Antibody recognition of an acidic patch on a DUF2188 domain

The surface covered by this antibody Fv lies on a bacterial DUF2188 domain-containing protein. It comprises short stretches of strand, their adjoining loops and the edge of a helix, with exposed carboxylates beside a small hydrophobic patch.

Target sequence: MKNNKNVFVVKHGDDWATKTSGSNRVSKVFDTQKEAIAVGRQQAIKNQSELTIQNKHGQFREKNSYGNDPKNIKG

Starting Fv: VH: QVQLKQSGPGLVQPSQSLSITCTVSGFSLTTRKVHWVRQSPGKGLEWLGVIKSDGEKEYNTPFTSRLSINKDNSKSQVFFKMNSLQSNDTAIYYCARGLDIYHGSMGYWGQGTLVTVSA VL: DILLTQSPVILSVSPGERVSFSCRASQSVKNFLHWYQQRTNGSPRLLIKYATQSVSGIPSRFSGSGSGTDFTLSINSVESEDIADYYCQQNNNYPQTFGAGTKLELK

Backbone model:
Amino acid sequence: MKNNKNVFVVKHGDDWATKTSGSNRVSKVFDTQKEAIAVGRQQAIKNQSELTIQNKHGQFREKNSYGNDPKNIKG
Amino acid sequence: QVQLKQSGPGLVQPSQSLSITCTVSGFSLTTRKVHWVRQSPGKGLEWLGVIKSDGEKEYNTPFTSRLSINKDNSKSQVFFKMNSLQSNDTAIYYCARGLDIYHGSMGYWGQGTLVTVSA
Amino acid sequence: DILLTQSPVILSVSPGERVSFSCRASQSVKNFLHWYQQRTNGSPRLLIKYATQSVSGIPSRFSGSGSGTDFTLSINSVESEDIADYYCQQNNNYPQTFGAGTKLELK
């Protein structure tokens, strides 16, 4: 059974991180939001789930859904 | 093994420029940022700046006009340059990298470069 | 800039005593606070990461506590090799900042 956990891009101190829904810990930390988004998108595509992106002020401003659309694979 | 090795010590005349090369091994500059920190008797440990994996930089505000950090990913080298040195810039200068994938703590430090600015 | 205030400036203790080092931040740094040891002529050595987390290769007598603005590093039984300066550092915001340090010495 696949787990359709949603993926989040969040601030992590002065860095950025990916996180999955329900996890107490971040999955991976990156120097920039751009890097975190790139990796988070691939994970959300793999999970067939949503990618939600936090801005520099801690607000979630962007959400991308990858459920039921396997043709939109970035890499 | 992760290592950061710095270029040798420097005696610098007032108003001259300081250049230090940090040569890294055991990791790629395309995946990890490298910080610069100095330590002086007057101000202790000061974070000077960072060059990030994608080449973006952050400088501590007092140094923005005279500090330049660059790198060559293929040579595994980070270049630190600071202009217009004065006697209060006498310090040990370090390059440093985070310990693990969480990046926040500086687990790996260069050996330090003592820079003396003659009065 | 986030100011980290360390106290006291000097701790003088006998071997075997418990000691605590204080670091107070001028605003919340959440758990993005790290502790370092520096021996004479050495580079800083990471002791505790993210306020409370152990670091591989560091003796278990070192521990950290706190979050937000008030942080403590503790050594539960001081050994002679612990004579050094101790610093806190935050990376919640750029610029990263360090405290001024606390010197540990033997009586």
């Amino acid at each position: 059974m696949k787990n359709n956990k949603n993926v989040f891009v969040v601030k992590h101190g002065d860095d950025w991180a990916t996180k999955t829904s329900g996890s107490n810990r971040v999955s991976k930390v990156f120097d920039t939001q751009k890097e975190a988004i790139a990796v988070g998108r691939q994970q959300a595509i793999k999970n067939q789930s949503e990618l939600t992106i936090q801005n520099k002020h801690g607000q979630f401003r962007e959400k991308n859904s990858y459920g039921n659309d396997p043709k939109n694979i970035k890499g | 093994q992760v290592q950061l090795k710095q270029s040798g010590p420097g005696l610098v005349q007032p108003s001259q420029s300081l250049s230090i090369t940090c040569t890294v091994s055991g990791f790629s500059l395309t995946t990890r940022k490298v910080h610069w920190v100095r330590q002086s008797p007057g101000k202790g440990l000061e974070w000077l700046g960072v060059i990030k994996s994608d080449g973006e930089k952050e400088y501590n505000t007092p140094f923005t006009s005279r500090l330049s950090i660059n790198k060559d990913n293929s040579k595994s080298q980070v270049f630190f340059k600071m202009n217009s040195l004065q006697s209060n810039d006498t310090a040990i200068y370090y390059c440093a990298r985070g310990l693990d994938i969480y990046h926040g703590s500086m687990g790996y430090w260069g050996q330090g470069t003592l820079v003396t600015v003659s009065a | 800039d986030i100011l980290l205030t360390q106290s006291p400036v000097i701790l003088s203790v006998s071997p075997g005593e418990r000691v605590s080092f204080s670091c107070r931040a001028s605003q919340s740094v959440k758990n993005f606070l790290h502790w370092y040891q520096q021996r004479t002529n050495g580079s800083p050595r990471l002791l505790i990461k993210y306020a409370t987390q152990s670091v591989s290769g560091i003796p278990s007598r070192f521990s950290g506590s706190g979050s937000g603005t008030d942080f403590t590093l503790s050594i539960n039984s001081v050994e002679s090799e612990d004579i050094a300066d101790y610093y806190c550092q935050q990376n919640n915001n750029y610029p990263q900042t360090f405290g001024a340090g606390t010197k540990l010495e033997l009586k």

Binder residues are marked HC (heavy chain) or LC (light chain) and numbered sequentially along each chain. All structures here are computer models, and every effect on binding is predicted from them rather than measured.

At the outset, HC K33 in CDR-H1 forms salt bridges with target D14 and D15. In CDR-H2, HC K52 rests against target D31, while HC S53 hydrogen bonds to target D31 and E35. HC Y102 and H103 in CDR-H3 lie over target V29. LC F32 in CDR-L1 covers target H12 and G13, and LC N91, Y94 and Q96 in CDR-L3 gather around target D14. Each mutant is built on and compared with the reference, the best design so far.

If HC H103V and LC N91K are introduced, binding is predicted to weaken. HC H103 lies against target D15, V29 and F30 and hydrogen bonds to D31, while LC N91 hydrogen bonds to target D14. The mutant has no reliable bound model, so the loss cannot be traced to a contact.

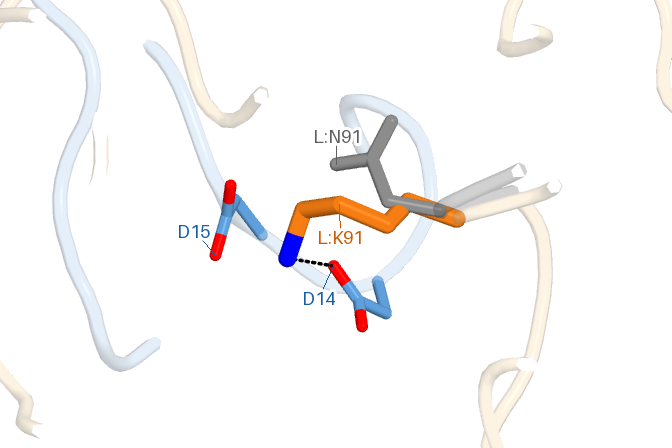
LC N91K near target D14 and D15, with the old side chain gray, the new one orange and target residues blue. Only one of the repeated predictions is pictured each time, with dashes for its possible hydrogen bonds; the text follows the consensus of the predictions, so the two can differ.

Making LC N91K alone loosens the predicted grip. Lysine might seem a natural partner for target D14, but the model finds no settled pose. In this setting, a complementary charge is apparently not enough to replace the compact asparagine.

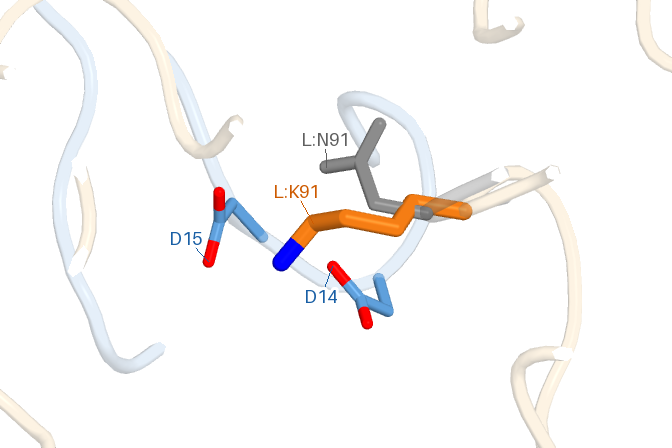
LC N91K with target D14 and D15.

In the models, HC D100R/H103V with LC N91K appears to compromise binding. HC D100 in CDR-H3 has no lasting target contact, and its reversal adds positive charge to a binder facing an acidic patch. That does not rescue the other substitutions, and the pose remains uncertain.

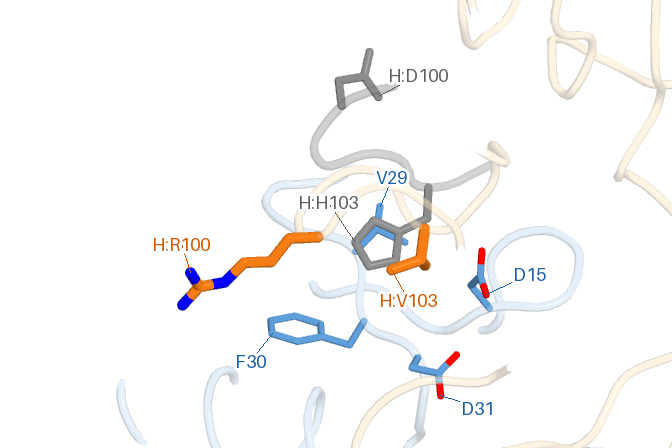
HC D100R/H103V with target D15, V29, F30 and D31.

With HC R32G/H103V and LC Q96L, predicted binding comes out about equal to the reference. HC position 32, in CDR-H1, only grazes target D31 as either residue. HC V103 keeps just the histidine's contact with target D15, and LC L96 trades a hydrogen bond to target D14 for packing. HC K33 gains a salt bridge to target D31 and a hydrogen bond to the D14 backbone, perhaps offsetting the losses. The starting design remains the reference.

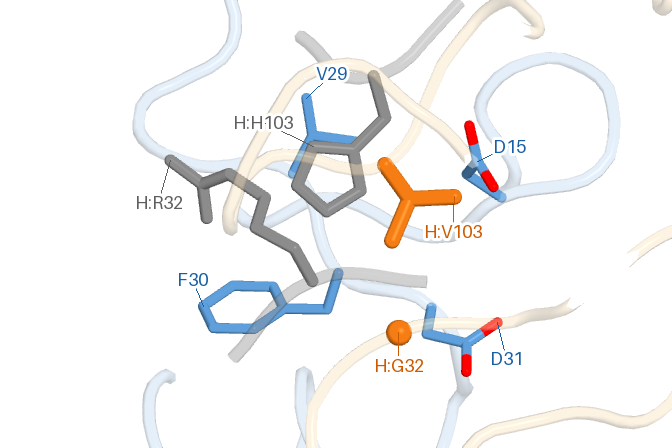
HC R32G/H103V with target D15, V29, F30 and D31.

Once HC K52H/H103V and LC Q96L are made, the binder is expected to grip more tightly. HC H52 adds a hydrogen bond to target D31, which the lysine merely leaned on. HC V103 only brushes target D15, LC L96 packs against target D14, and HC K33 makes the same gains as before. The preceding mutant shares the valine and leucine, so the histidine plausibly makes the difference, although that mutant also carried HC R32G. This design becomes the reference.

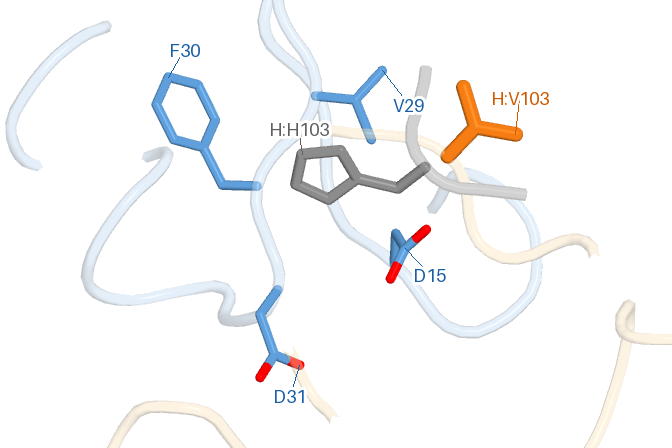
HC H103V with target D15, V29, F30 and D31.

If HC S105P and LC N91K are introduced, binding is predicted to improve. LC K91 keeps the backbone hydrogen bond to target D14 and now forms a salt bridge with it. HC V103 settles against target D15 and F30, and LC Y94 gains a hydrogen bond to target D14. HC position 105 has no lasting target contact before or after, though proline may stiffen CDR-H3. The lysine's earlier failures suggest that it depends on the proline, the previous substitutions or both. The pair is carried forward.

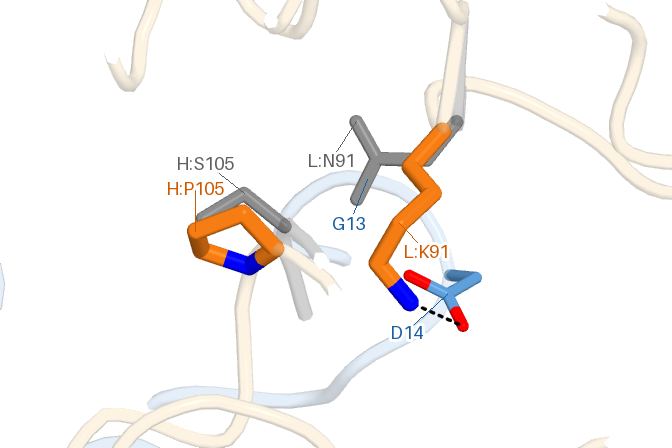
LC N91K and HC S105P with target G13 and D14.

Grafting HC K33Y/D54W onto the reference greatly loosens its predicted grip, and no dependable pose emerges. HC K33 bridges target D14, D15 and D31, which a neutral tyrosine cannot do, whereas HC D54 in CDR-H2 only skims target T32. Losing the lysine is the likelier cause, but the bulky tryptophan may contribute.

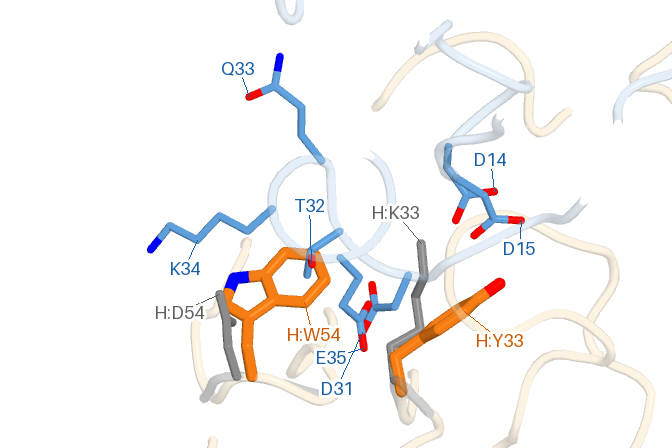
HC K33Y/D54W, laid onto the earlier design's pose, with target D14, D15 and D31 through E35.

In the models, HC S53G/I101S with LC F32L appears to compromise binding severely. Without a hydroxyl, HC G53 loses the side-chain hydrogen bonds to target D31 and E35, keeping only its backbone bond to D31. HC S101 gives up a marginal touch on target V29, and LC L32 reaches target H12 but no longer G13. The interface thins in several places, so no single substitution can be blamed.

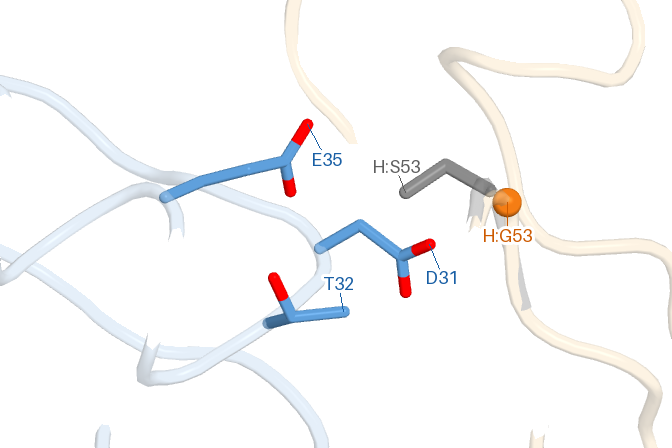
HC S53G with target D31, T32 and E35.

With HC R32G alone, predicted binding comes out stronger than for the reference. The contacts do not explain this: either residue only grazes target D31, and the mutant loses the HC K33 backbone bond to target D31, the HC S53 bond to target E35 and the HC Y102 contact with target V29. Glycine may let CDR-H1 relax. The mutant becomes the reference.

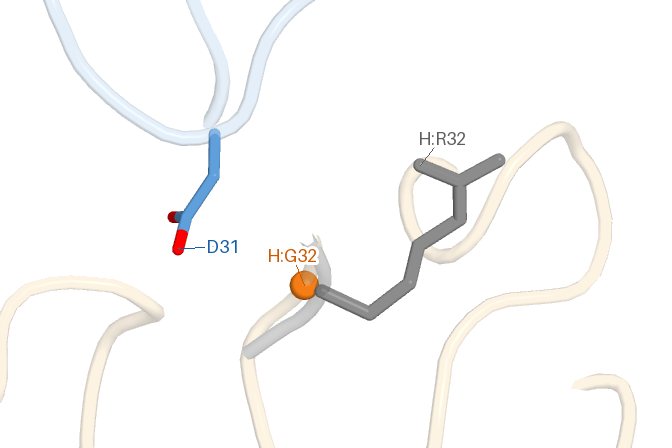
HC R32G with target D31.

Once HC V103Y is made, the binder is expected to grip more loosely. The valine now nestles against target D15, V29, F30 and D31, whereas tyrosine touches only D15 and V29. The long ring probably fits this patch less well, and gains elsewhere, including a salt bridge from HC D54 to target K34, do not compensate.

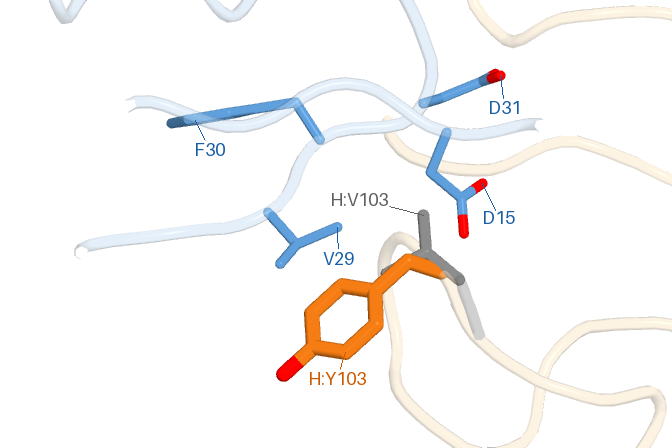
HC V103Y with target D15, V29, F30 and D31.

If LC K91R/Y94N is introduced, binding is predicted to weaken. LC R91 forms salt bridges with both target D14 and D15 but lacks the lysine's packing on D14. LC N94 scarcely reaches target D14, which the tyrosine both covered and hydrogen bonded. Close fit around this aspartate may matter more than an extra ion pair.

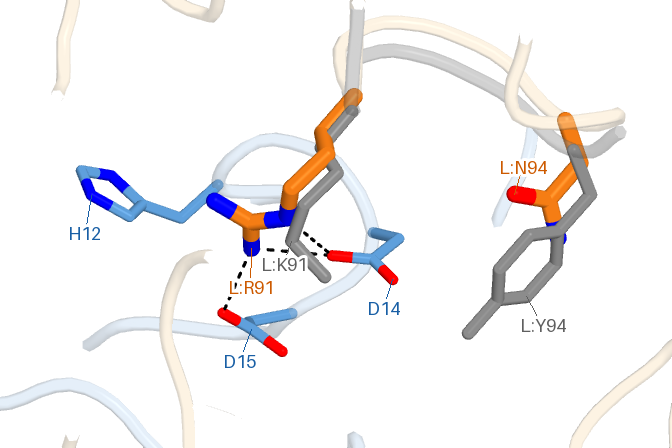
LC K91R/Y94N with target H12, D14 and D15.

Adding HC G104K to the reference loosens its predicted grip. The glycine in CDR-H3 hydrogen bonds to target D15 through its backbone. Lysine loses that bond and lies against target D15 and V29 without forming a salt bridge, while HC V103 loses its packing on target D15, V29 and F30. A side chain here seems to crowd out its neighbor.

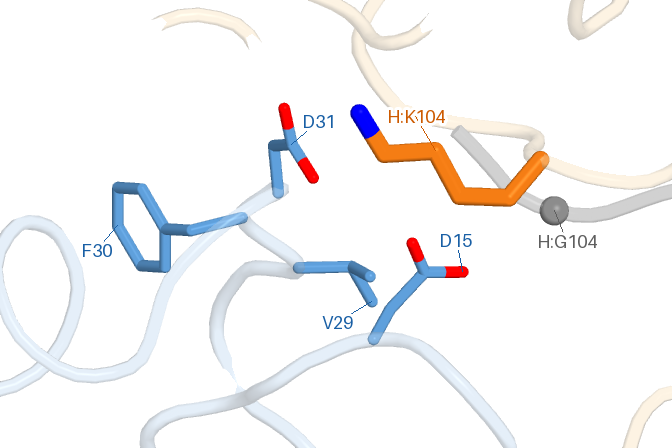
HC G104K with target D15, V29, F30 and D31.

In the models, HC H52F appears to compromise binding. Phenylalanine cannot reproduce the histidine's hydrogen bond to target D31 and rests on target T32 instead. HC K33 also loses its salt bridge to target D31, and HC S53 its packing there. The polar ring of histidine seems to help organize the contacts around this aspartate.

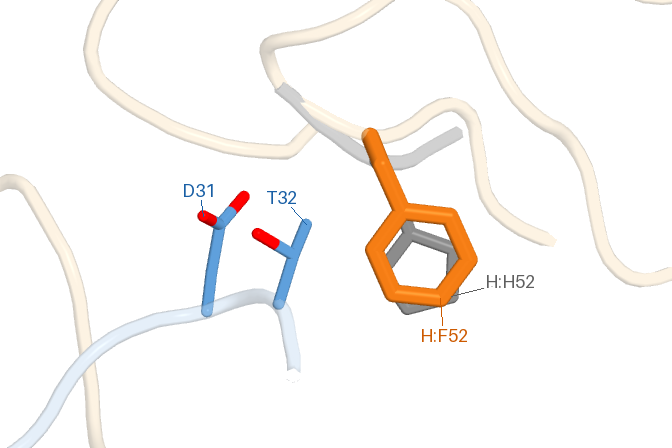
HC H52F with target D31 and T32.

With HC G32Y and LC N92G/L96E, predicted binding comes out far weaker, with no reliable pose. HC G32 and LC N92 make only glancing contacts, but LC L96 lies against target D14, where a glutamate would be expected to meet repulsion. Added bulk in CDR-H1 or flexibility in CDR-L3 could also contribute.

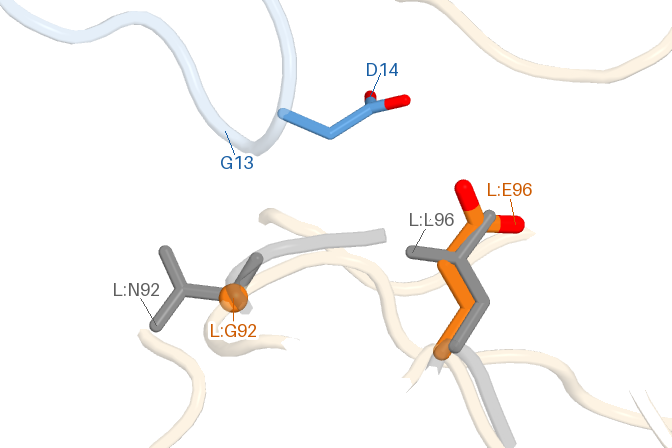
LC N92G/L96E, laid onto the earlier design's pose, with target G13 and D14.

Once HC H52K and LC K91E are made, the binder is expected to grip far more loosely. LC E91 keeps the backbone bond to target D14 but replaces a salt bridge with a like charge close to target D14 and D15. HC K52 abandons target D31 for T32, and HC K33 loses its bridge to target D31. Both halves of the interface suffer, so the substitutions probably share the cost.

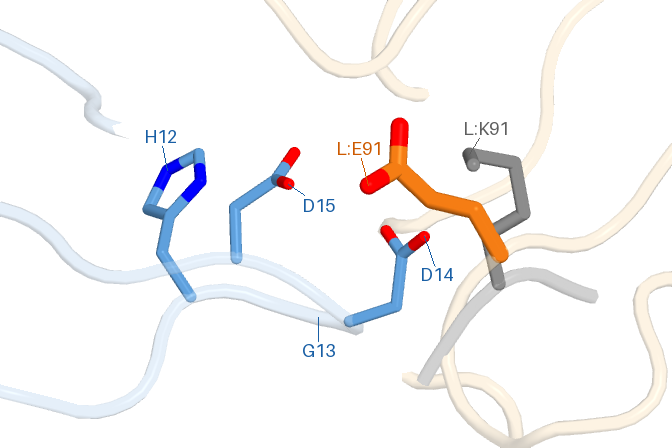
LC K91E with target H12, G13, D14 and D15.

If LC N92L is introduced, binding is predicted to stay about the same. The asparagine only brushes target K11, G13 and D14, while the leucine hydrogen bonds through its backbone to target K11 and D14. These added bonds bring no clear benefit, and the substitution is not kept.

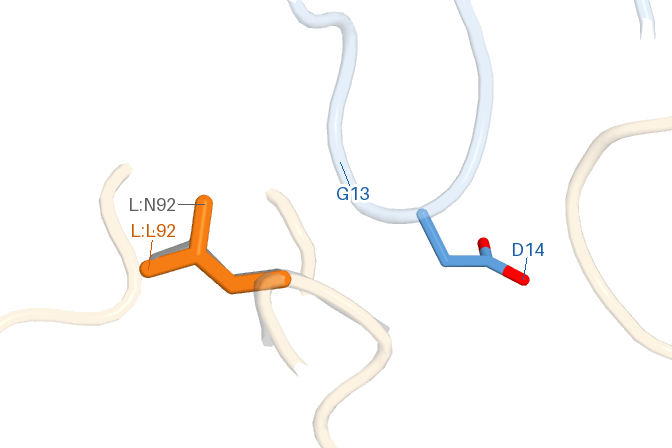
LC N92L with target G13 and D14.

The best design overall carries HC R32G/K52H/H103V/S105P and LC N91K/Q96L. It is predicted to bind far better than the starting Fv, with moderate confidence in the modelled interface.

Final Fv: VH: QVQLKQSGPGLVQPSQSLSITCTVSGFSLTTGKVHWVRQSPGKGLEWLGVIHSDGEKEYNTPFTSRLSINKDNSKSQVFFKMNSLQSNDTAIYYCARGLDIYVGPMGYWGQGTLVTVSA VL: DILLTQSPVILSVSPGERVSFSCRASQSVKNFLHWYQQRTNGSPRLLIKYATQSVSGIPSRFSGSGSGTDFTLSINSVESEDIADYYCQQKNNYPLTFGAGTKLELK

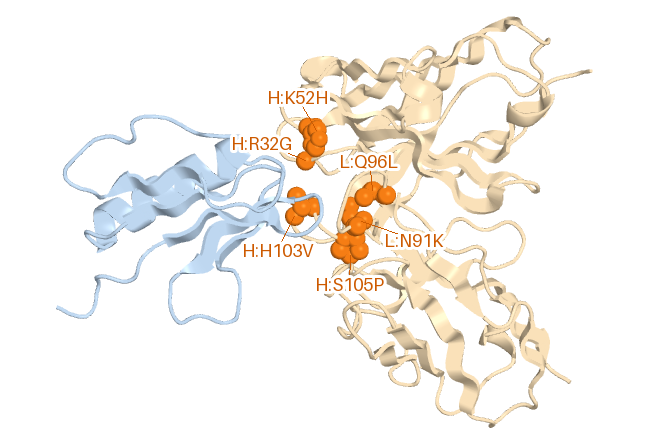
The final complex, with the target pale blue, the binder pale orange and side chains that differ from the start as orange spheres.

The predictions favor a binder that surrounds target D14, D15 and D31 with well-placed cations and hydrogen bond donors. Lysine at HC 33 reaches all three, while histidine at HC 52 and serine at HC 53 hold target D31. Target D14 is best served by tyrosine at LC 94, leucine at LC 96 and lysine at LC 91, the last favored only alongside other substitutions, among them proline at HC 105. A compact valine at HC 103 suits target V29 and F30, and phenylalanine at LC 32 covers target H12 and G13. Glycine is preferred at HC 32 and HC 104.

The models argue against acidic residues facing target D14, bulky side chains at HC 103 or HC 104, and replacements that remove the polar contacts of HC 33, 52 or 53. Positive charge appears useful only where it can reach a carboxylate without disturbing the fit of its neighbors.